The target is a tetratricopeptide TPR_1 repeat-containing protein from Hallella multisaccharivorax, or possibly one domain of it. The site lies on its C-terminal helices and adjoining loops, where an 89-residue minibinder rests mainly through its helices 1 and 4. No experimental measurements are used: structures and binding effects alike are computational predictions.

Target sequence: MGNMLLNEKKNTEDALKYFNKVLEYHPDNAVALANIGVAMTKQSNYDDAIIFFAKSIKADSKYANGYHGLALCYYNLQDYQKAFDISQDGLHKSVMSPENPNVYSQLCQLSINSAQHIVKNTDYSEVRNSIIDEL

Starting binder: MTLEELKEYIENFVLLQFAKAQLKLFRKLQAKGVISEEEKEEIIEEVIDEVINEEEIDNMKEFVKDKITDEEVDELVKKIKQKIFKALL

In silico complex, binder last:
Amino acid sequence: MGNMLLNEKKNTEDALKYFNKVLEYHPDNAVALANIGVAMTKQSNYDDAIIFFAKSIKADSKYANGYHGLALCYYNLQDYQKAFDISQDGLHKSVMSPENPNVYSQLCQLSINSAQHIVKNTDYSEVRNSIIDEL
Amino acid sequence: MTLEELKEYIENFVLLQFAKAQLKLFRKLQAKGVISEEEKEEIIEEVIDEVINEEEIDNMKEFVKDKITDEEVDELVKKIKQKIFKALL
């Protein structure tokens, strides 16, 4: 329900109302905190989004979406070192599960993209080539 | 886990470890002046082992245990380290 509302500008405002209401009853709900962060990211309010994603991680240090959201905010602010560090924290501390492989791939991609910006080198062709052949 | 999900996981693992190794190597080389090719190769090997450590290997073994054996993971990791080493030269 709440995630569908984040797909549109009007739905972003409705999602904020919903998750803030959730927080009135459950102030440490990591999912609600992260989804408020997502809504603020869609409004390009990265400073406030960072606060909510940080609270999400504090509420549940194993909730991968908190790390992904926080790292993405720093990535959009072009702080690639923080984006790299936080995405690595997410990969190490959050629960990895076969049922939710998208978060793992998203954190990996964010780490990779952040590292590429730091070293200013995007040529991964040699490593990428023949990976499937080695399996 | 499907075969496609396994292949995606392995590809992401390889590219992630390469990115981590490349960044760590970049930082170590910034701290050094002129070094020999032998010293560079030793640093690359050290970096790869630091990045693909026992904890990372154990995590992969647990994640893929229903599809590939621990022995097959060990052989895969050996090939991954060789590929990353060649790419960092």
């Amino acid at each position: 329900m709440g995630n569908m509302l984040l797909n549109e500008k009007k739905n972003t405002e409705d999602a904020l109302k919903y998750f803030n209401k959730v927080l009135e009853y459950h102030p440490d709900n990591a999912v609600a905190l992260a989804n408020i962060g997502v809504a603020m990211t869609k409004q390009s309010n990265y400073d406030d989004a960072i606060i909510f994603f940080a609270k999400s991680i504090k509420a549940d240090s194993k909730y991968a979406n908190g790390y992904h959201g926080l790292a993405l905010c720093y990535y959009n602010l072009q702080d690639y070192q923080k984006a790299f560090d936080i995405s690595q924290d997410g990969l190490h501390k959050s629960v990895m599960s076969p049922e939710n492989p998208n978060v793992y791939s998203q954190l990996c991609q964010l780490s990779i993209n952040s590292a590429q910006h730091i070293v200013k080198n995007t040529d991964y062709s040699e490593v990428r080539n023949s990976i499937i052949d080695e399996l | 886990m499907t075969l496609e999900e396994l292949k995606e996981y392995i590809e992401n693992f390889v590219l992630l470890q390469f990115a981590k190794a490349q960044l760590k190597l970049f930082r170590k080389l910034q701290a050094k002046g002129v070094i020999s090719e032998e010293e560079k190769e030793e640093i690359i090997e050290e970096v790869i082992d630091e990045v693909i450590n026992e904890e990372e290997i154990d995590n992969m073994k647990e994640f893929v245990k229903d599809k590939i054996t621990d022995e097959e993971v060990d052989e895969l990791v050996k090939k991954i380290k060789q590929k990353i080493f060649k790419a960092l030269l």

Every replacement is in the binder, and the residues it contacts are the target's. Each step is made from, and compared with, the best design so far.

The first step, K7M+L16T, changes helix 1 residues that lie against target L135 and L91, respectively. Where these replacements are made, predicted affinity drops sharply, and the binder has no reliable placement. Threonine, smaller and more polar than leucine, may cover L91 poorly.

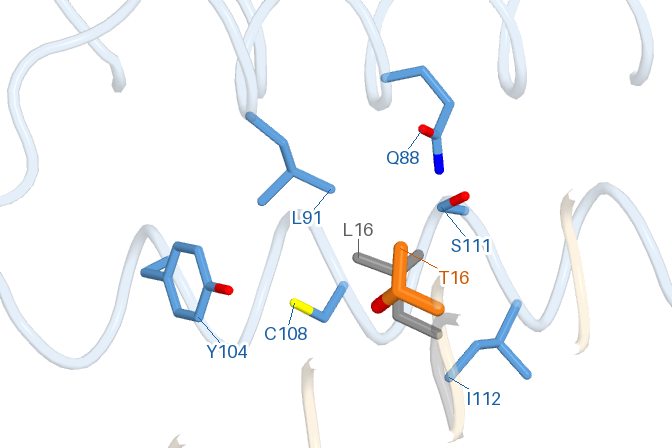
L16T near target L91, C108 and I112, with the old side chain gray, the new one orange and target residues blue. Dashes in these pictures mark polar contacts in a single prediction; only those that persist from model to model count as bonds in the text.

N12E+Q22N+F26E alters helix 1, where N12 hydrogen-bonds to target S105, and Q22 and F26 touch V119. The combination is about neutral for predicted affinity and is set aside. E12 keeps the bond, N22 bonds to T122, and E26 still touches V119, suggesting some tolerance for polar replacements here.

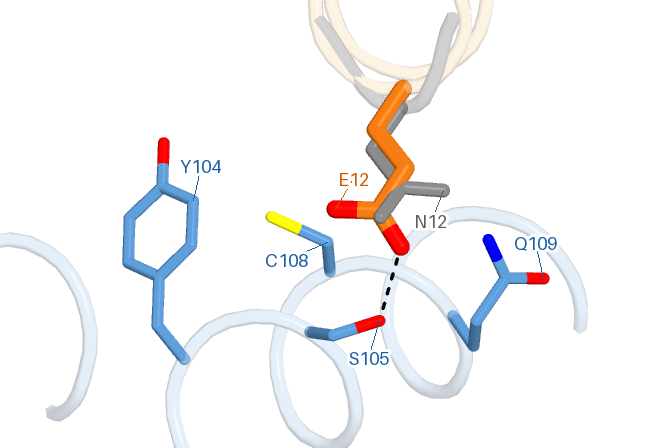
N12E near target S105 and C108.

V14I+K86Q+A87L changes a helix 1 contact with target I131 and two helix 4 contacts with E126. Judged against the best design so far, it weakens predicted binding. I14 adds L135, but Q86 loses steady contact and L87 only grazes V127 and S130. Losing hold of E126 may outweigh the gain.

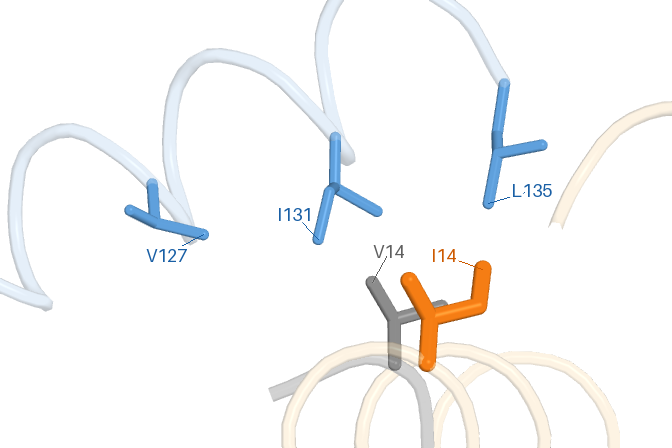
V14I near target V127, I131 and L135.

In helix 1, L15 sits against target Y124 and R128 and F26 against V119, while K79 in helix 4 brushes E134. With L15I+F26L+K79Q, predicted affinity falls steeply. No dependable bound arrangement emerges, leaving no contacts to explain the loss.

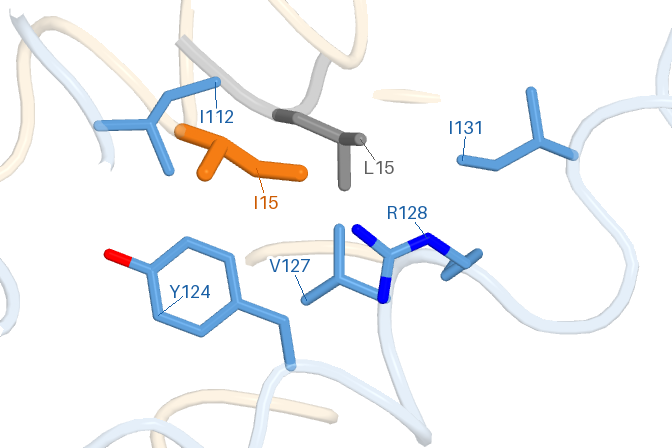
L15I, laid onto the earlier design's pose, near target Y124 and R128.

F13W+F18P replaces two helix 1 aromatics, F13 grazing target Y104 and F18 resting on Y124 and V127. The pair leaves predicted affinity about unchanged and is not kept. W13 remains peripheral, and P18 meets V127 and I131. Proline usually strains a helix, but contacts gained by binder N12 and V14 may offset that and the losses at Q22 and F63.

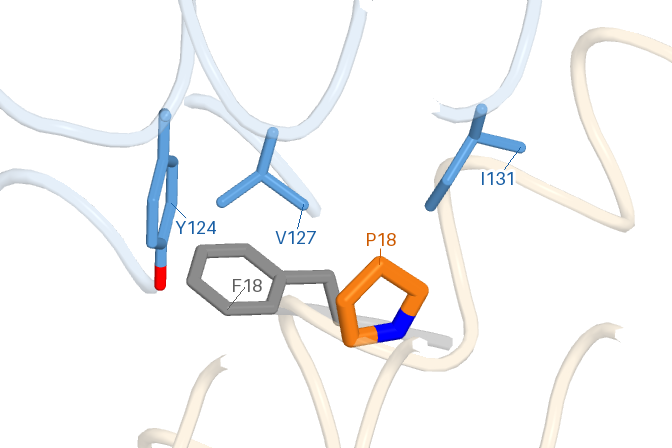
F18P near target Y124, V127 and I131.

L15F+F26Y+L76P changes the helix 1 contacts with target Y124, R128 and V119, and a helix 4 contact with L135. Against the best design so far, predicted binding is greatly diminished, and the binder's position is uncertain. The ring at 15 may crowd the site, or the proline may distort helix 4.

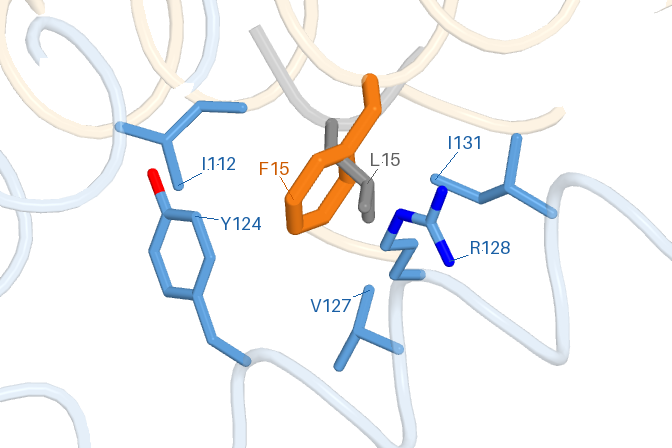
L15F near target I112, Y124 and R128.

E8I+F13Y+L23Q takes in two faint helix 1 contacts, with target S105 and Y104, and L23, which nestles among F84, I118 and V119. With these replacements, predicted affinity plunges, and no trustworthy complex forms. A polar amide in that hydrophobic patch is a plausible, though unisolated, cause.

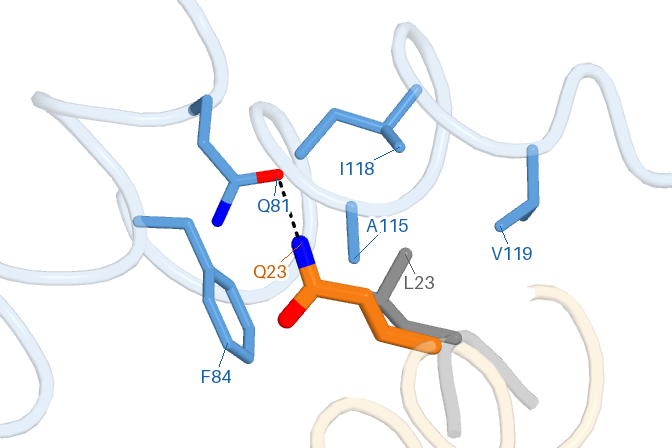
L23Q near target F84, I118 and V119.

L15V+L16S shortens adjacent helix 1 leucines, one against target Y124 and R128, the other against L91. The pair greatly reduces predicted affinity, and the binding mode is unresolved. Both probably leave nonpolar surface uncovered, and both favor a helix less than leucine does.

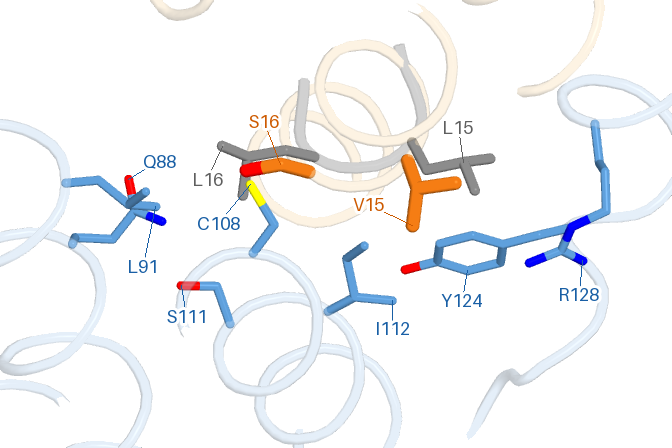
L15V+L16S, laid onto the earlier design's pose, near target L91, I112 and Y124.

N12Q+K79R changes the helix 1 hydrogen bond to target S105 and the faint helix 4 contact with E134. Judged against the best design so far, it improves predicted binding, and both replacements are carried forward. Q12 keeps the bond and reaches C108, R79 settles against E134, and binder L23 adds A115. Longer reach and a well-placed positive charge may both help.

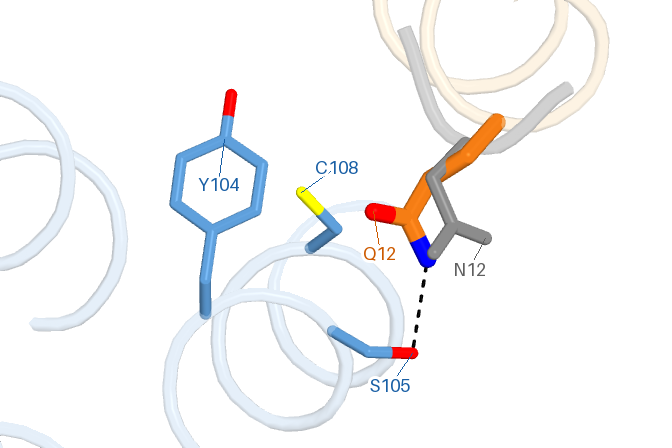
N12Q near target S105 and C108.

L3E+K7M+Q12D follows in helix 1, where L3 has no steady partner, K7 touches target L135, and Q12 engages S105 and C108. Where these are made, predicted affinity declines, so they are dropped. E3 stays unengaged and M7 loses L135, while D12 keeps both partners. The lost contact or the more negative charge may be responsible.

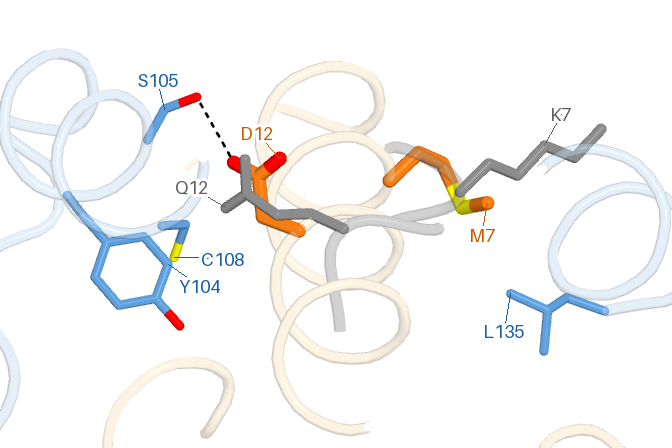
Q12D and K7M near target S105, C108 and L135.

K7R+L16D+R27Q alters helix 1 contacts with target L135, with L91 and C108, and with Q81, the last a hydrogen bond. The combination severely reduces predicted affinity, leaving no credible placement. Burying aspartate against nonpolar residues is likely costly, consistent with the earlier polar replacements at 16.

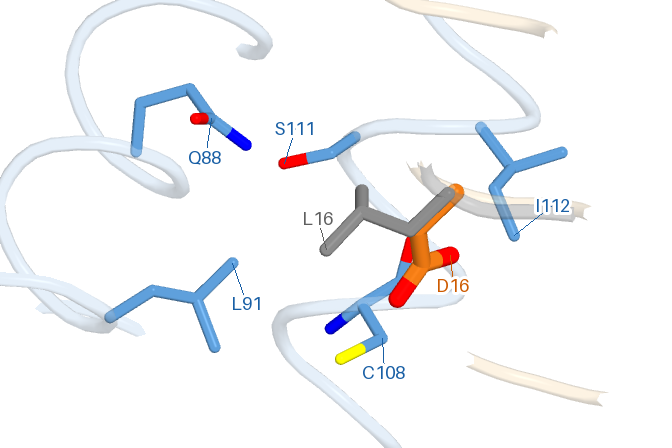
L16D, laid onto the earlier design's pose, near target L91, C108 and I112.

Y9F+N59F+A87L changes two residues currently without steady contacts, in helices 1 and 3, and the helix 4 alanine against target E126. Compared with the best design so far, it strengthens predicted binding, and all three are carried forward. F9 and F59 both meet Y104, and L87 covers E126 and V127. Added nonpolar burial is the likely reason. A87L also appeared in a weaker design, so its own contribution is unclear.

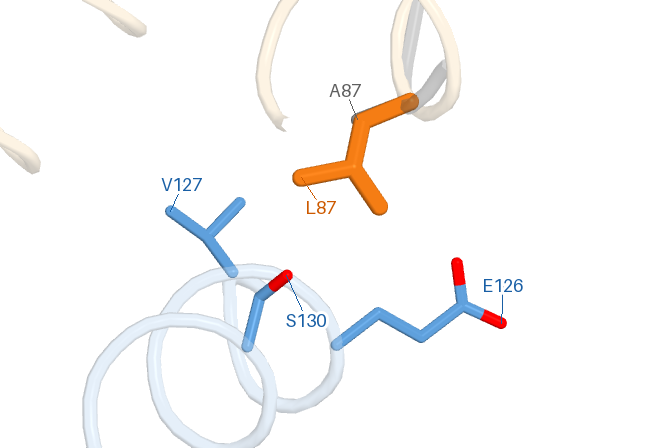
A87L near target E126, V127 and S130.

I10L+K20R changes helix 1 residues resting on target L135 and on F84 and Q88, respectively. With this pair, predicted affinity decreases. Both keep their partners, and R20 even adds a hydrogen bond to Q88, so the contacts do not explain the result.

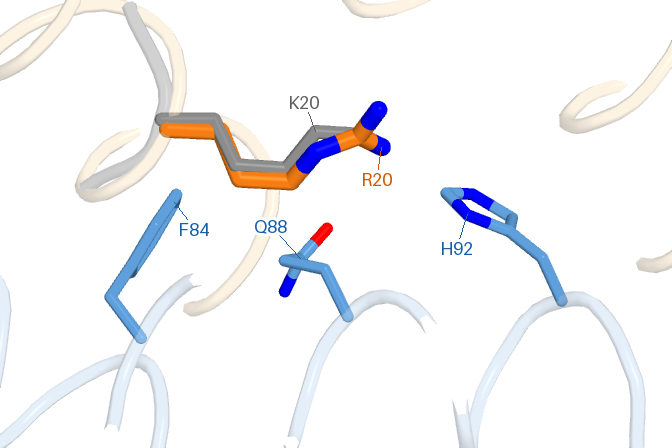
K20R near target F84, Q88 and H92.

I10L+K20R+Q22E repeats that pair and also replaces Q22, which touches target V119 and N121 and hydrogen-bonds to Y124. This combination also lowers predicted affinity. E22 bonds to T122 and Y124, but R20 leaves F84, and binder L16 and L23 lose I112 and A115. The extra hydrogen bonds apparently do not repay the lost nonpolar packing.

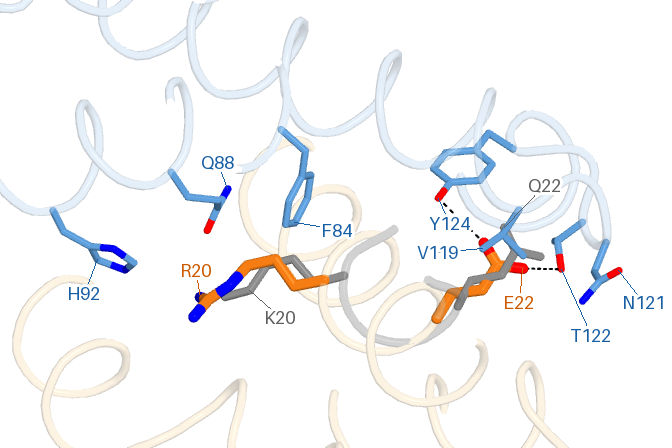
Q22E and K20R near target F84, Q88, T122 and Y124.

F9W+L15I+R27F alters helix 1, where F9 meets target Y104, L15 spans Y124, V127, R128 and I131, and R27 bonds to Q81. Judged against the best design so far, it diminishes predicted binding. W9 keeps Y104, I15 trades V127 and I131 for I112, and F27 gives up the bond to touch I118. Isoleucine's branching may fit less well, although here it still permits a defined complex.

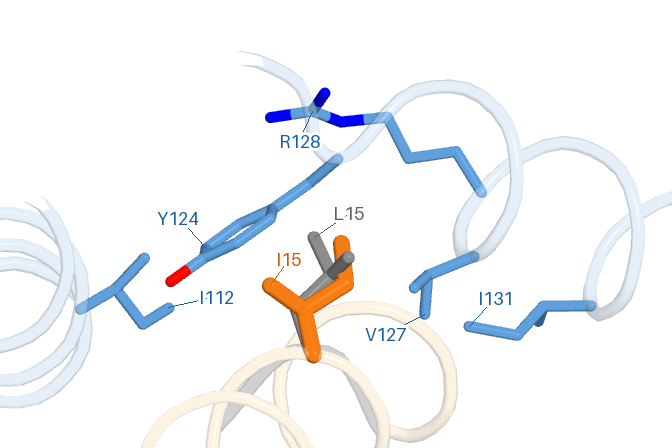
L15I near target I112, Y124, V127, R128 and I131.

Q12T+A19T+F59L changes the helix 1 contacts with target S105 and C108 and with I112 and Y124, plus the helix 3 contact with Y104. Where these are made, predicted affinity falls heavily, and the binder cannot be placed with confidence. Threonine may be too bulky at 19 or a poor helix former at either position, and L59 gives up an aromatic ring.

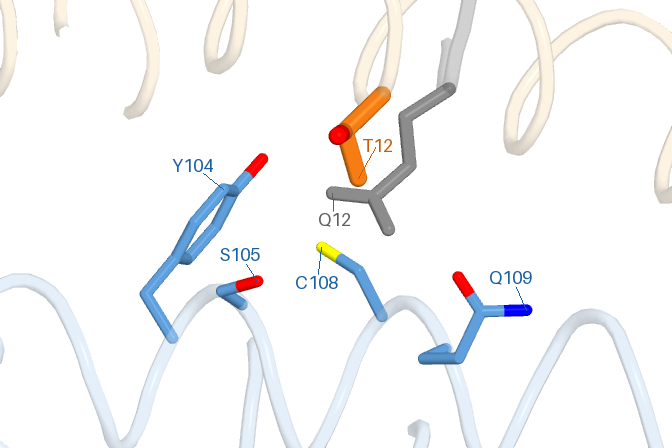
Q12T near target S105 and C108.

The best design overall carries Y9F+N12Q+N59F+K79R+A87L. Its predicted binding is far better than the start's, and its interface is modelled with confidence.

Final binder: MTLEELKEFIEQFVLLQFAKAQLKLFRKLQAKGVISEEEKEEIIEEVIDEVINEEEIDFMKEFVKDKITDEEVDELVKRIKQKIFKLLL

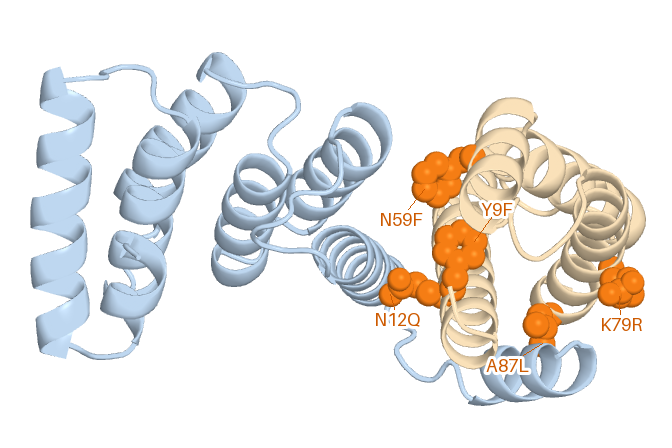
The whole final complex, with the target pale blue, the binder pale orange and side chains that differ from the start as orange spheres.

The predictions favor a binder whose first helix lays a nonpolar face along this target: leucine at 15 against Y124, V127 and I131, leucine at 16 against I112, a small alanine at 19, and leucine at 23 among F84, A115, I118 and V119. Around that core, they favor phenylalanines at binder 9 and 59 for target Y104, and leucine at 87 for E126 and V127. The favored polar contacts are binder Q12 with target S105, R27 with Q81, and salt bridges from E11 to R128 and from R79 and K83 to E134.

Binder positions 13, 18 and 26 look more forgiving in some combinations. The predictions argue against polar residues at 16, 19 or 23, reshaping L15, and trading nonpolar packing for extra hydrogen bonds. Because every step combines replacements, these preferences remain inferences about individual positions.